Biochemist: What surface of the target does this antibody cover? The target is a bacterial protein containing a calcium/calmodulin-dependent protein kinase II association domain, and the binder is an Fv.

Target sequence: MNSTDTAAIEALFDRWNASLQTGDPKAVVKNYAERSILLPTVSNVPRLTAEEKEDYFVHFLTNEPSGVIDMRQITMNGDLAIDSGLYTFTFGKTGQKVKARYSFAYQNIDGEWLIVSHHSSAMPEAE

Starting heavy and light chains: VH: QVQLVQSGAEVKKPGSSVKVSCKASGGSFTSSIIHWVRQAPGQGLEWIGRIIIHYDDTNYNQKFKGRATITADKSTSTAYMELSSLRSEDTAVYYCARLDWRGWYIYFYWGQGTLVTVSS VL: QIQLTQSPSSLSASVGDRVTITCSASSSGGVAYWYQQKPGKAPKAWIYYTSNLASGVPSRFSGSGSGTDYTLTISSLQPEDFATYYCQQLIAFRLTFGGGTKVEIK

Structural biologist: It covers a largely helical patch, together with nearby loop and strand residues. Every structure here, and every gain, loss or tie, is computed rather than measured. Numbering runs sequentially along each chain, not by an antibody scheme. Each mutant is compared with the baseline, the best design so far.

Biochemist: Give me a call on heavy L99D: keep, cut, or indifferent?

Structural biologist: Cut; predicted binding is far worse. Heavy L99, in CDR-H3, rests against target T22. The mutant has no reliably modelled pose, so I can only infer that a charge is poorly tolerated in place of that nonpolar contact.

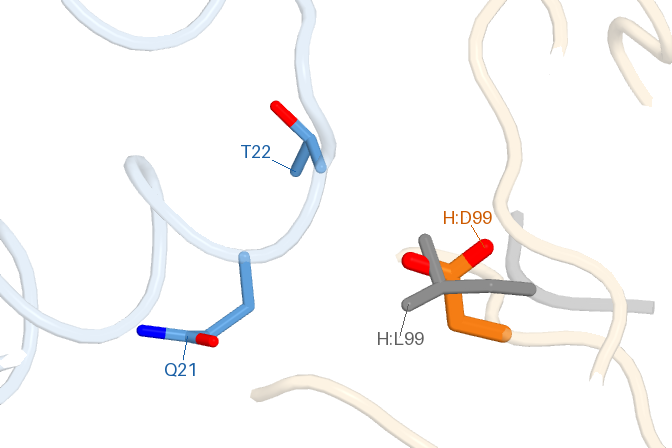
Heavy L99D beside target Q21 and T22, with the old side chain gray, the new one orange and target residues blue. Here and below, any dashes link polar atoms that lie close in one sampled model; only those that persist from model to model count as bonds in the text.

Biochemist: What does heavy R50K do to affinity?

Structural biologist: It leaves predicted affinity about the same, so arginine stays. Heavy R50, in CDR-H2, forms a salt bridge with target E64, whereas lysine only grazes target T22. The antibody shifts, losing some CDR-H3 contacts while CDR-H2 settles against target D24, P25 and K26, which may compensate.

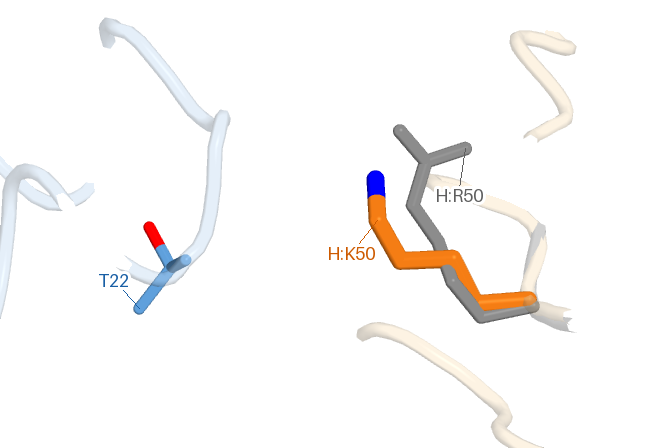
Heavy R50K near target T22, with the old binder laid onto the new pose.

Biochemist: Is binding enhanced by heavy W104L?

Structural biologist: No, it is predicted to diminish. This CDR-H3 tryptophan lies against target R15, K30, N31, E112 and L114, and hydrogen-bonds to E112. Leucine touches only E112. It probably lacks the breadth and the ring NH this site favors, and new CDR-H1 contacts don't make up the difference.

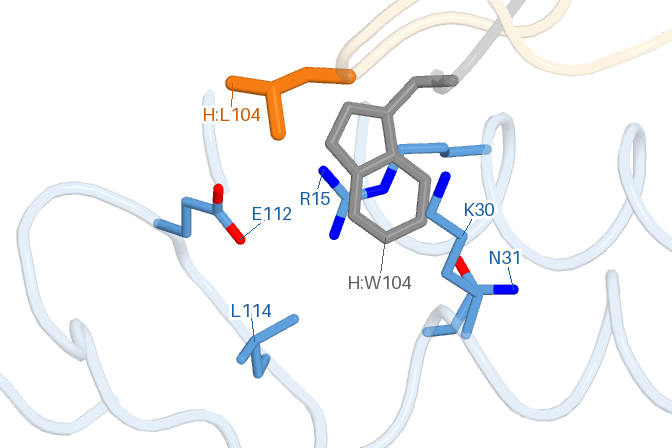
Heavy W104L with target R15, K30, N31, E112 and L114.

Biochemist: Keep, cut, or indifferent on light F93G?

Structural biologist: Keep; computed binding improves, making this the baseline. In CDR-L3, phenylalanine contacts target L20, Q21, G23 and E64, while glycine holds just a backbone hydrogen bond to Q21. The pose shifts: heavy R50 loses its salt bridge, but heavy I33 meets target T22 and D24, and heavy I52 also reaches D24. Removing the ring may let the antibody seat better.

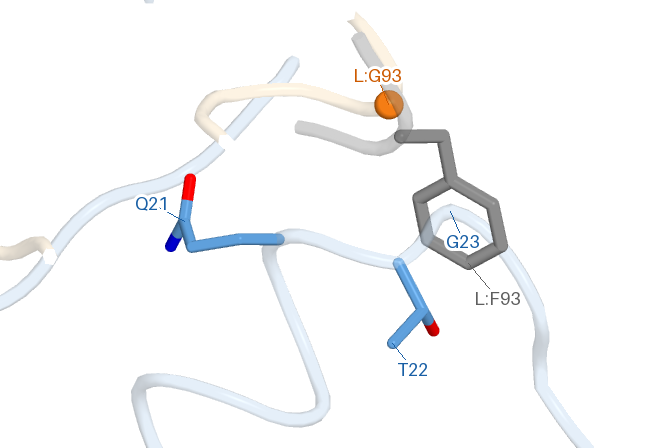
Light F93G near target Q21, T22 and G23, with the old binder laid onto the new pose.

Biochemist: How does light G29N affect affinity?

Structural biologist: Hardly at all in the prediction, so glycine stays. Its backbone, in CDR-L1, hydrogen-bonds to target N17, while asparagine merely brushes target S66. That bond seems dispensable.

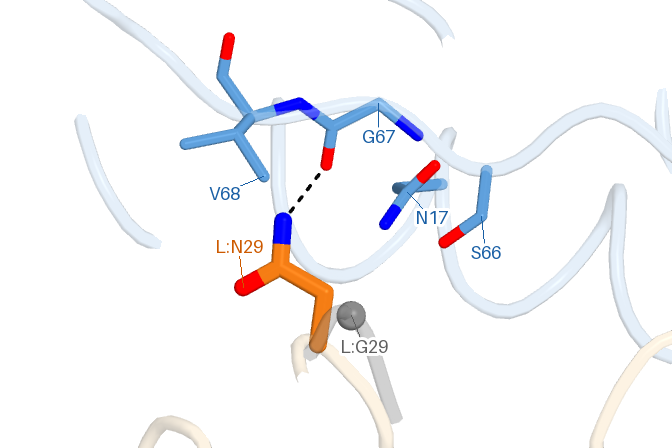
Light G29N with target N17, S66, G67 and V68.

Biochemist: Does light I91Y enhance binding?

Structural biologist: Yes, modelled binding is enhanced, and the change joins the baseline. This CDR-L3 isoleucine scarcely reaches target Q21; tyrosine skims target Q21, E64, S66 and G92. Meanwhile, light S28 loses its backbone hydrogen bond to target S66. The larger ring may cover more surface, but such faint contacts don't clearly explain the gain.

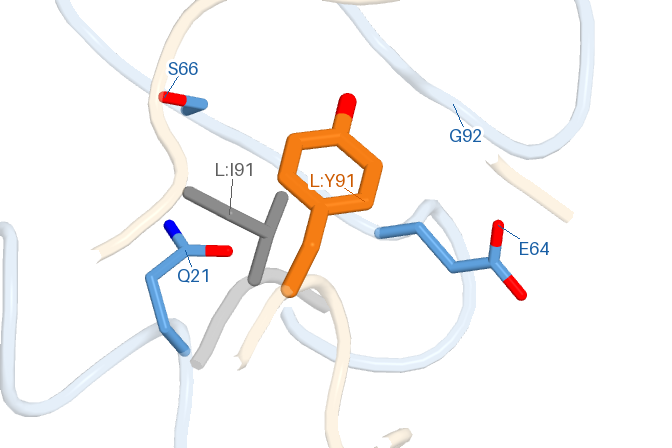
Light I91Y with target Q21, E64, S66 and G92.

Biochemist: What's your call on heavy W101Y?

Structural biologist: Keep; predicted binding improves, and this mutant becomes the baseline. The CDR-H3 tryptophan leans on target R15 and S19, whereas tyrosine sits against target A27. Nearby, heavy G103 gains a backbone hydrogen bond to target K30, and heavy W104 gains contact with target K30 and N31. The smaller aromatic plausibly lets the rest of the loop fit more closely.

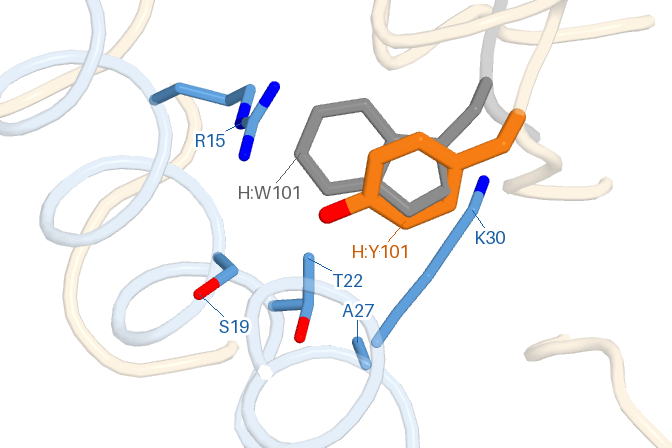
Heavy W101Y with target R15, S19, T22, A27 and K30.

Biochemist: What happens to affinity with light S28T?

Structural biologist: It is expected to hold steady, so serine stays. In this baseline the CDR-L1 residue again hydrogen-bonds to target S66, and threonine does likewise. The bond uses the binder's backbone, so an added methyl presumably matters little.

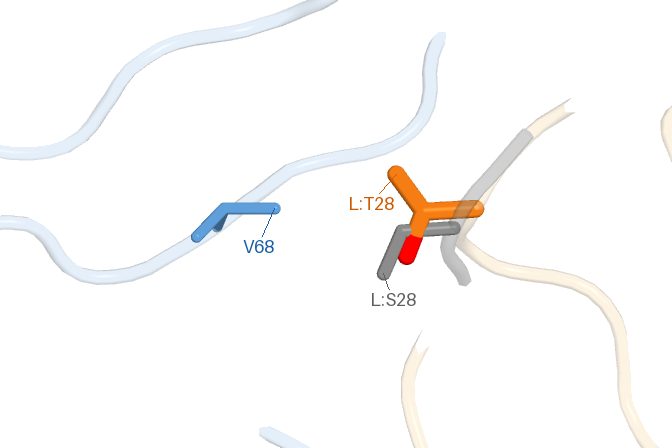
Light S28T near target V68.

Biochemist: Is binding stronger with light N52R?

Structural biologist: No, it is computed to be essentially unaltered, and the baseline stands. Neither side chain at this CDR-L2 position makes lasting contact with the target, so the new charge has no evident partner. The heavy G103 bond to target K30 and the light V31 contact with target Q21 drop out without apparent cost.

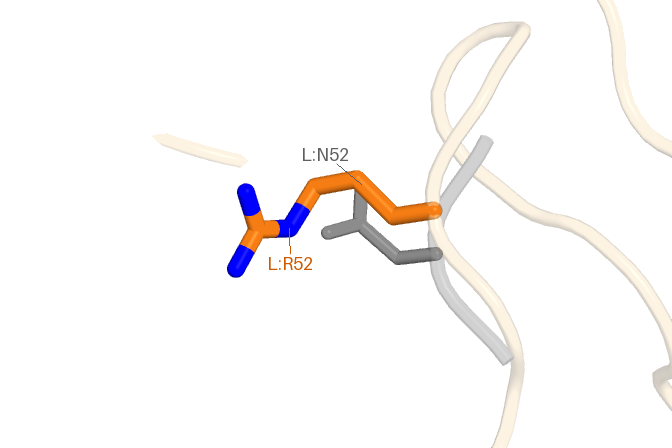
Light N52R, with no target residue close enough to draw.

Biochemist: Heavy G103Y: keep, cut, or indifferent?

Structural biologist: Cut; modelled binding worsens. Glycine's backbone bond to target K30 disappears, and tyrosine finds no stable partner. Heavy Y105 gains contacts, but heavy L99 loses target T22, and heavy I106 loses target A18 and T22. I infer that a bulky residue here disturbs how CDR-H3 sits.

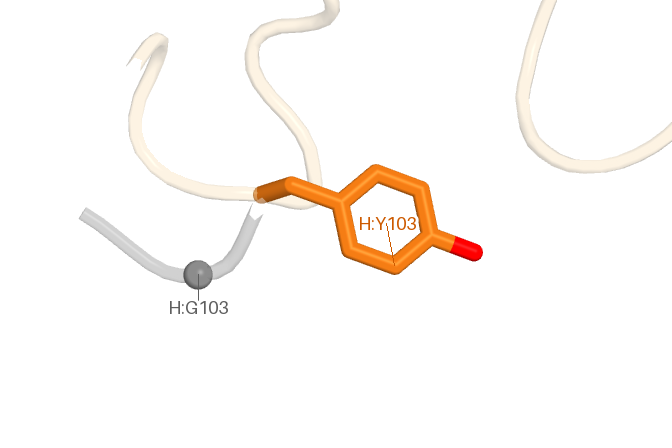
Heavy G103Y, with no target residue close enough to draw.

Biochemist: What does heavy H54D do to affinity?

Structural biologist: It leaves computed affinity about where it is, so histidine stays. In CDR-H2, histidine rests on target K26, and aspartate turns that contact into a salt bridge. Heavy I33 also picks up target D24. The cost of pulling water away from the charges may cancel their attraction.

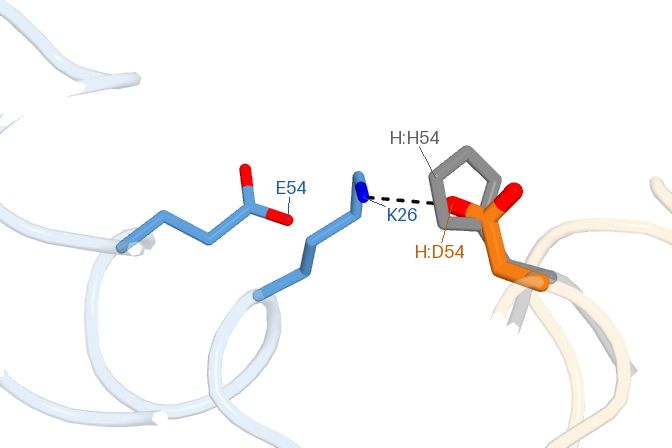
Heavy H54D with target K26 and E54.

Biochemist: Is binding enhanced by light A92G?

Structural biologist: No, it is predicted to be essentially unchanged, and alanine remains. Both residues make the backbone hydrogen bond from CDR-L3 to target Q21. Glycine gives up alanine's contact with target E64, while heavy I33 gains target D24, so the methyl's contribution appears small or easily replaced.

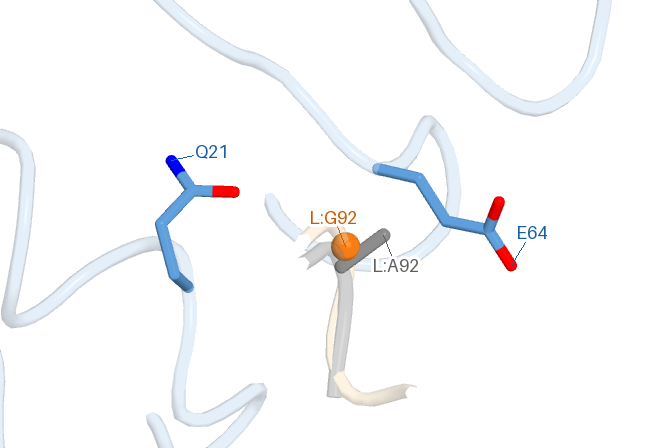
Light A92G with target Q21 and E64.

Biochemist: Give me a call on heavy I33Q.

Structural biologist: Indifferent; predicted binding is flat, and isoleucine stays. It sits against target T22 from CDR-H1, while glutamine hydrogen-bonds to that residue's backbone. This looks like an even trade of a nonpolar contact for a polar one.

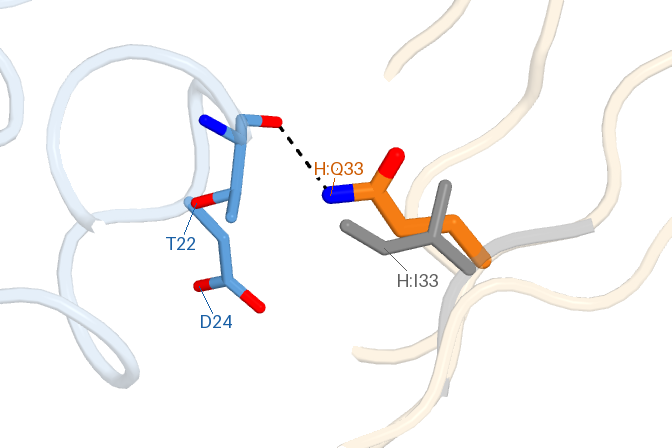
Heavy I33Q with target T22 and D24.

Biochemist: How does affinity respond to heavy H54E?

Structural biologist: It stays about level in the model, so the baseline holds. Glutamate preserves histidine's contact with target K26 and adds a salt bridge to it. As with aspartate, pairing with that lysine seems to bring no net benefit.

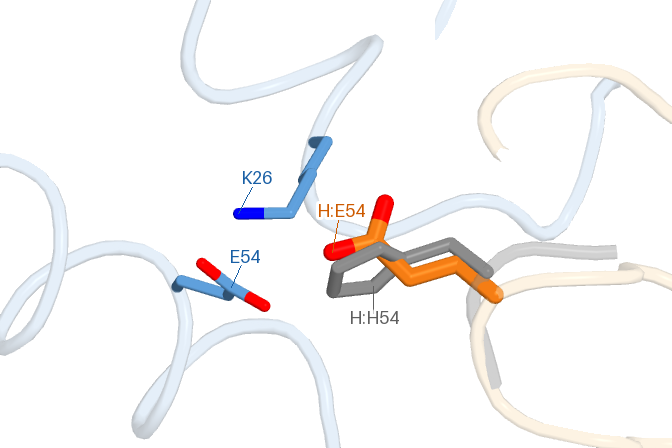
Heavy H54E with the target's K26 and E54.

Biochemist: Which design is best overall?

Structural biologist: The one carrying light F93G, light I91Y and heavy W101Y. Its predicted binding is far better than the starting design's, and its interface is modelled with confidence.

Its sequence: VH: QVQLVQSGAEVKKPGSSVKVSCKASGGSFTSSIIHWVRQAPGQGLEWIGRIIIHYDDTNYNQKFKGRATITADKSTSTAYMELSSLRSEDTAVYYCARLDYRGWYIYFYWGQGTLVTVSS VL: QIQLTQSPSSLSASVGDRVTITCSASSSGGVAYWYQQKPGKAPKAWIYYTSNLASGVPSRFSGSGSGTDYTLTISSLQPEDFATYYCQQLYAGRLTFGGGTKVEIK

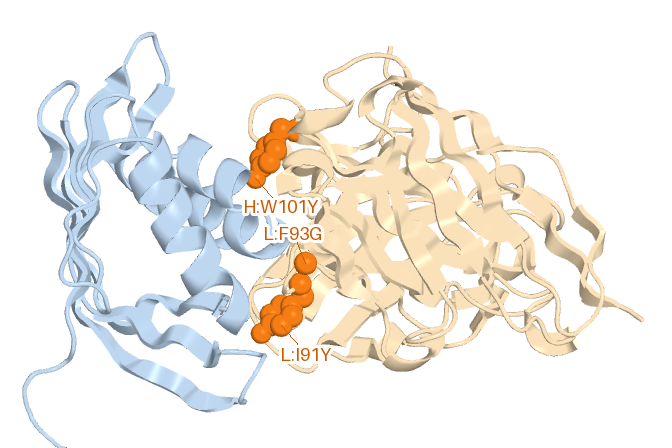
The whole final complex, with the target pale blue, the binder pale orange and side chains that differ from the start as orange spheres.

Biochemist: So what does this target want from a binder?

Structural biologist: The predictions favor nonpolar side chains around target A18, Q21 and T22, supplied by heavy L99 and I106 and light V31, Y49 and L90, though of these only heavy L99 is varied. They favor tryptophan at heavy 104, spanning target R15, K30, N31 and L114 and bonding to E112, with tyrosine at heavy 101 and glycine at heavy 103. In CDR-L3, they prefer tyrosine at light 91, which lies against target S66 in the final model, and glycine at light 93, with the backbones of light 92 and 93 holding target Q21.

They argue against aspartate at heavy 99, shrinking heavy 104 to leucine, and bulky rings at heavy 103 or light 93. Heavy 33, 50 and 54 and light 28, 29, 52 and 92 tolerate the changes tried, but a new salt bridge to target K26 or hydrogen bond to the target T22 backbone brings no predicted gain. On this surface, how the loops fit appears to count for more than adding polar partners.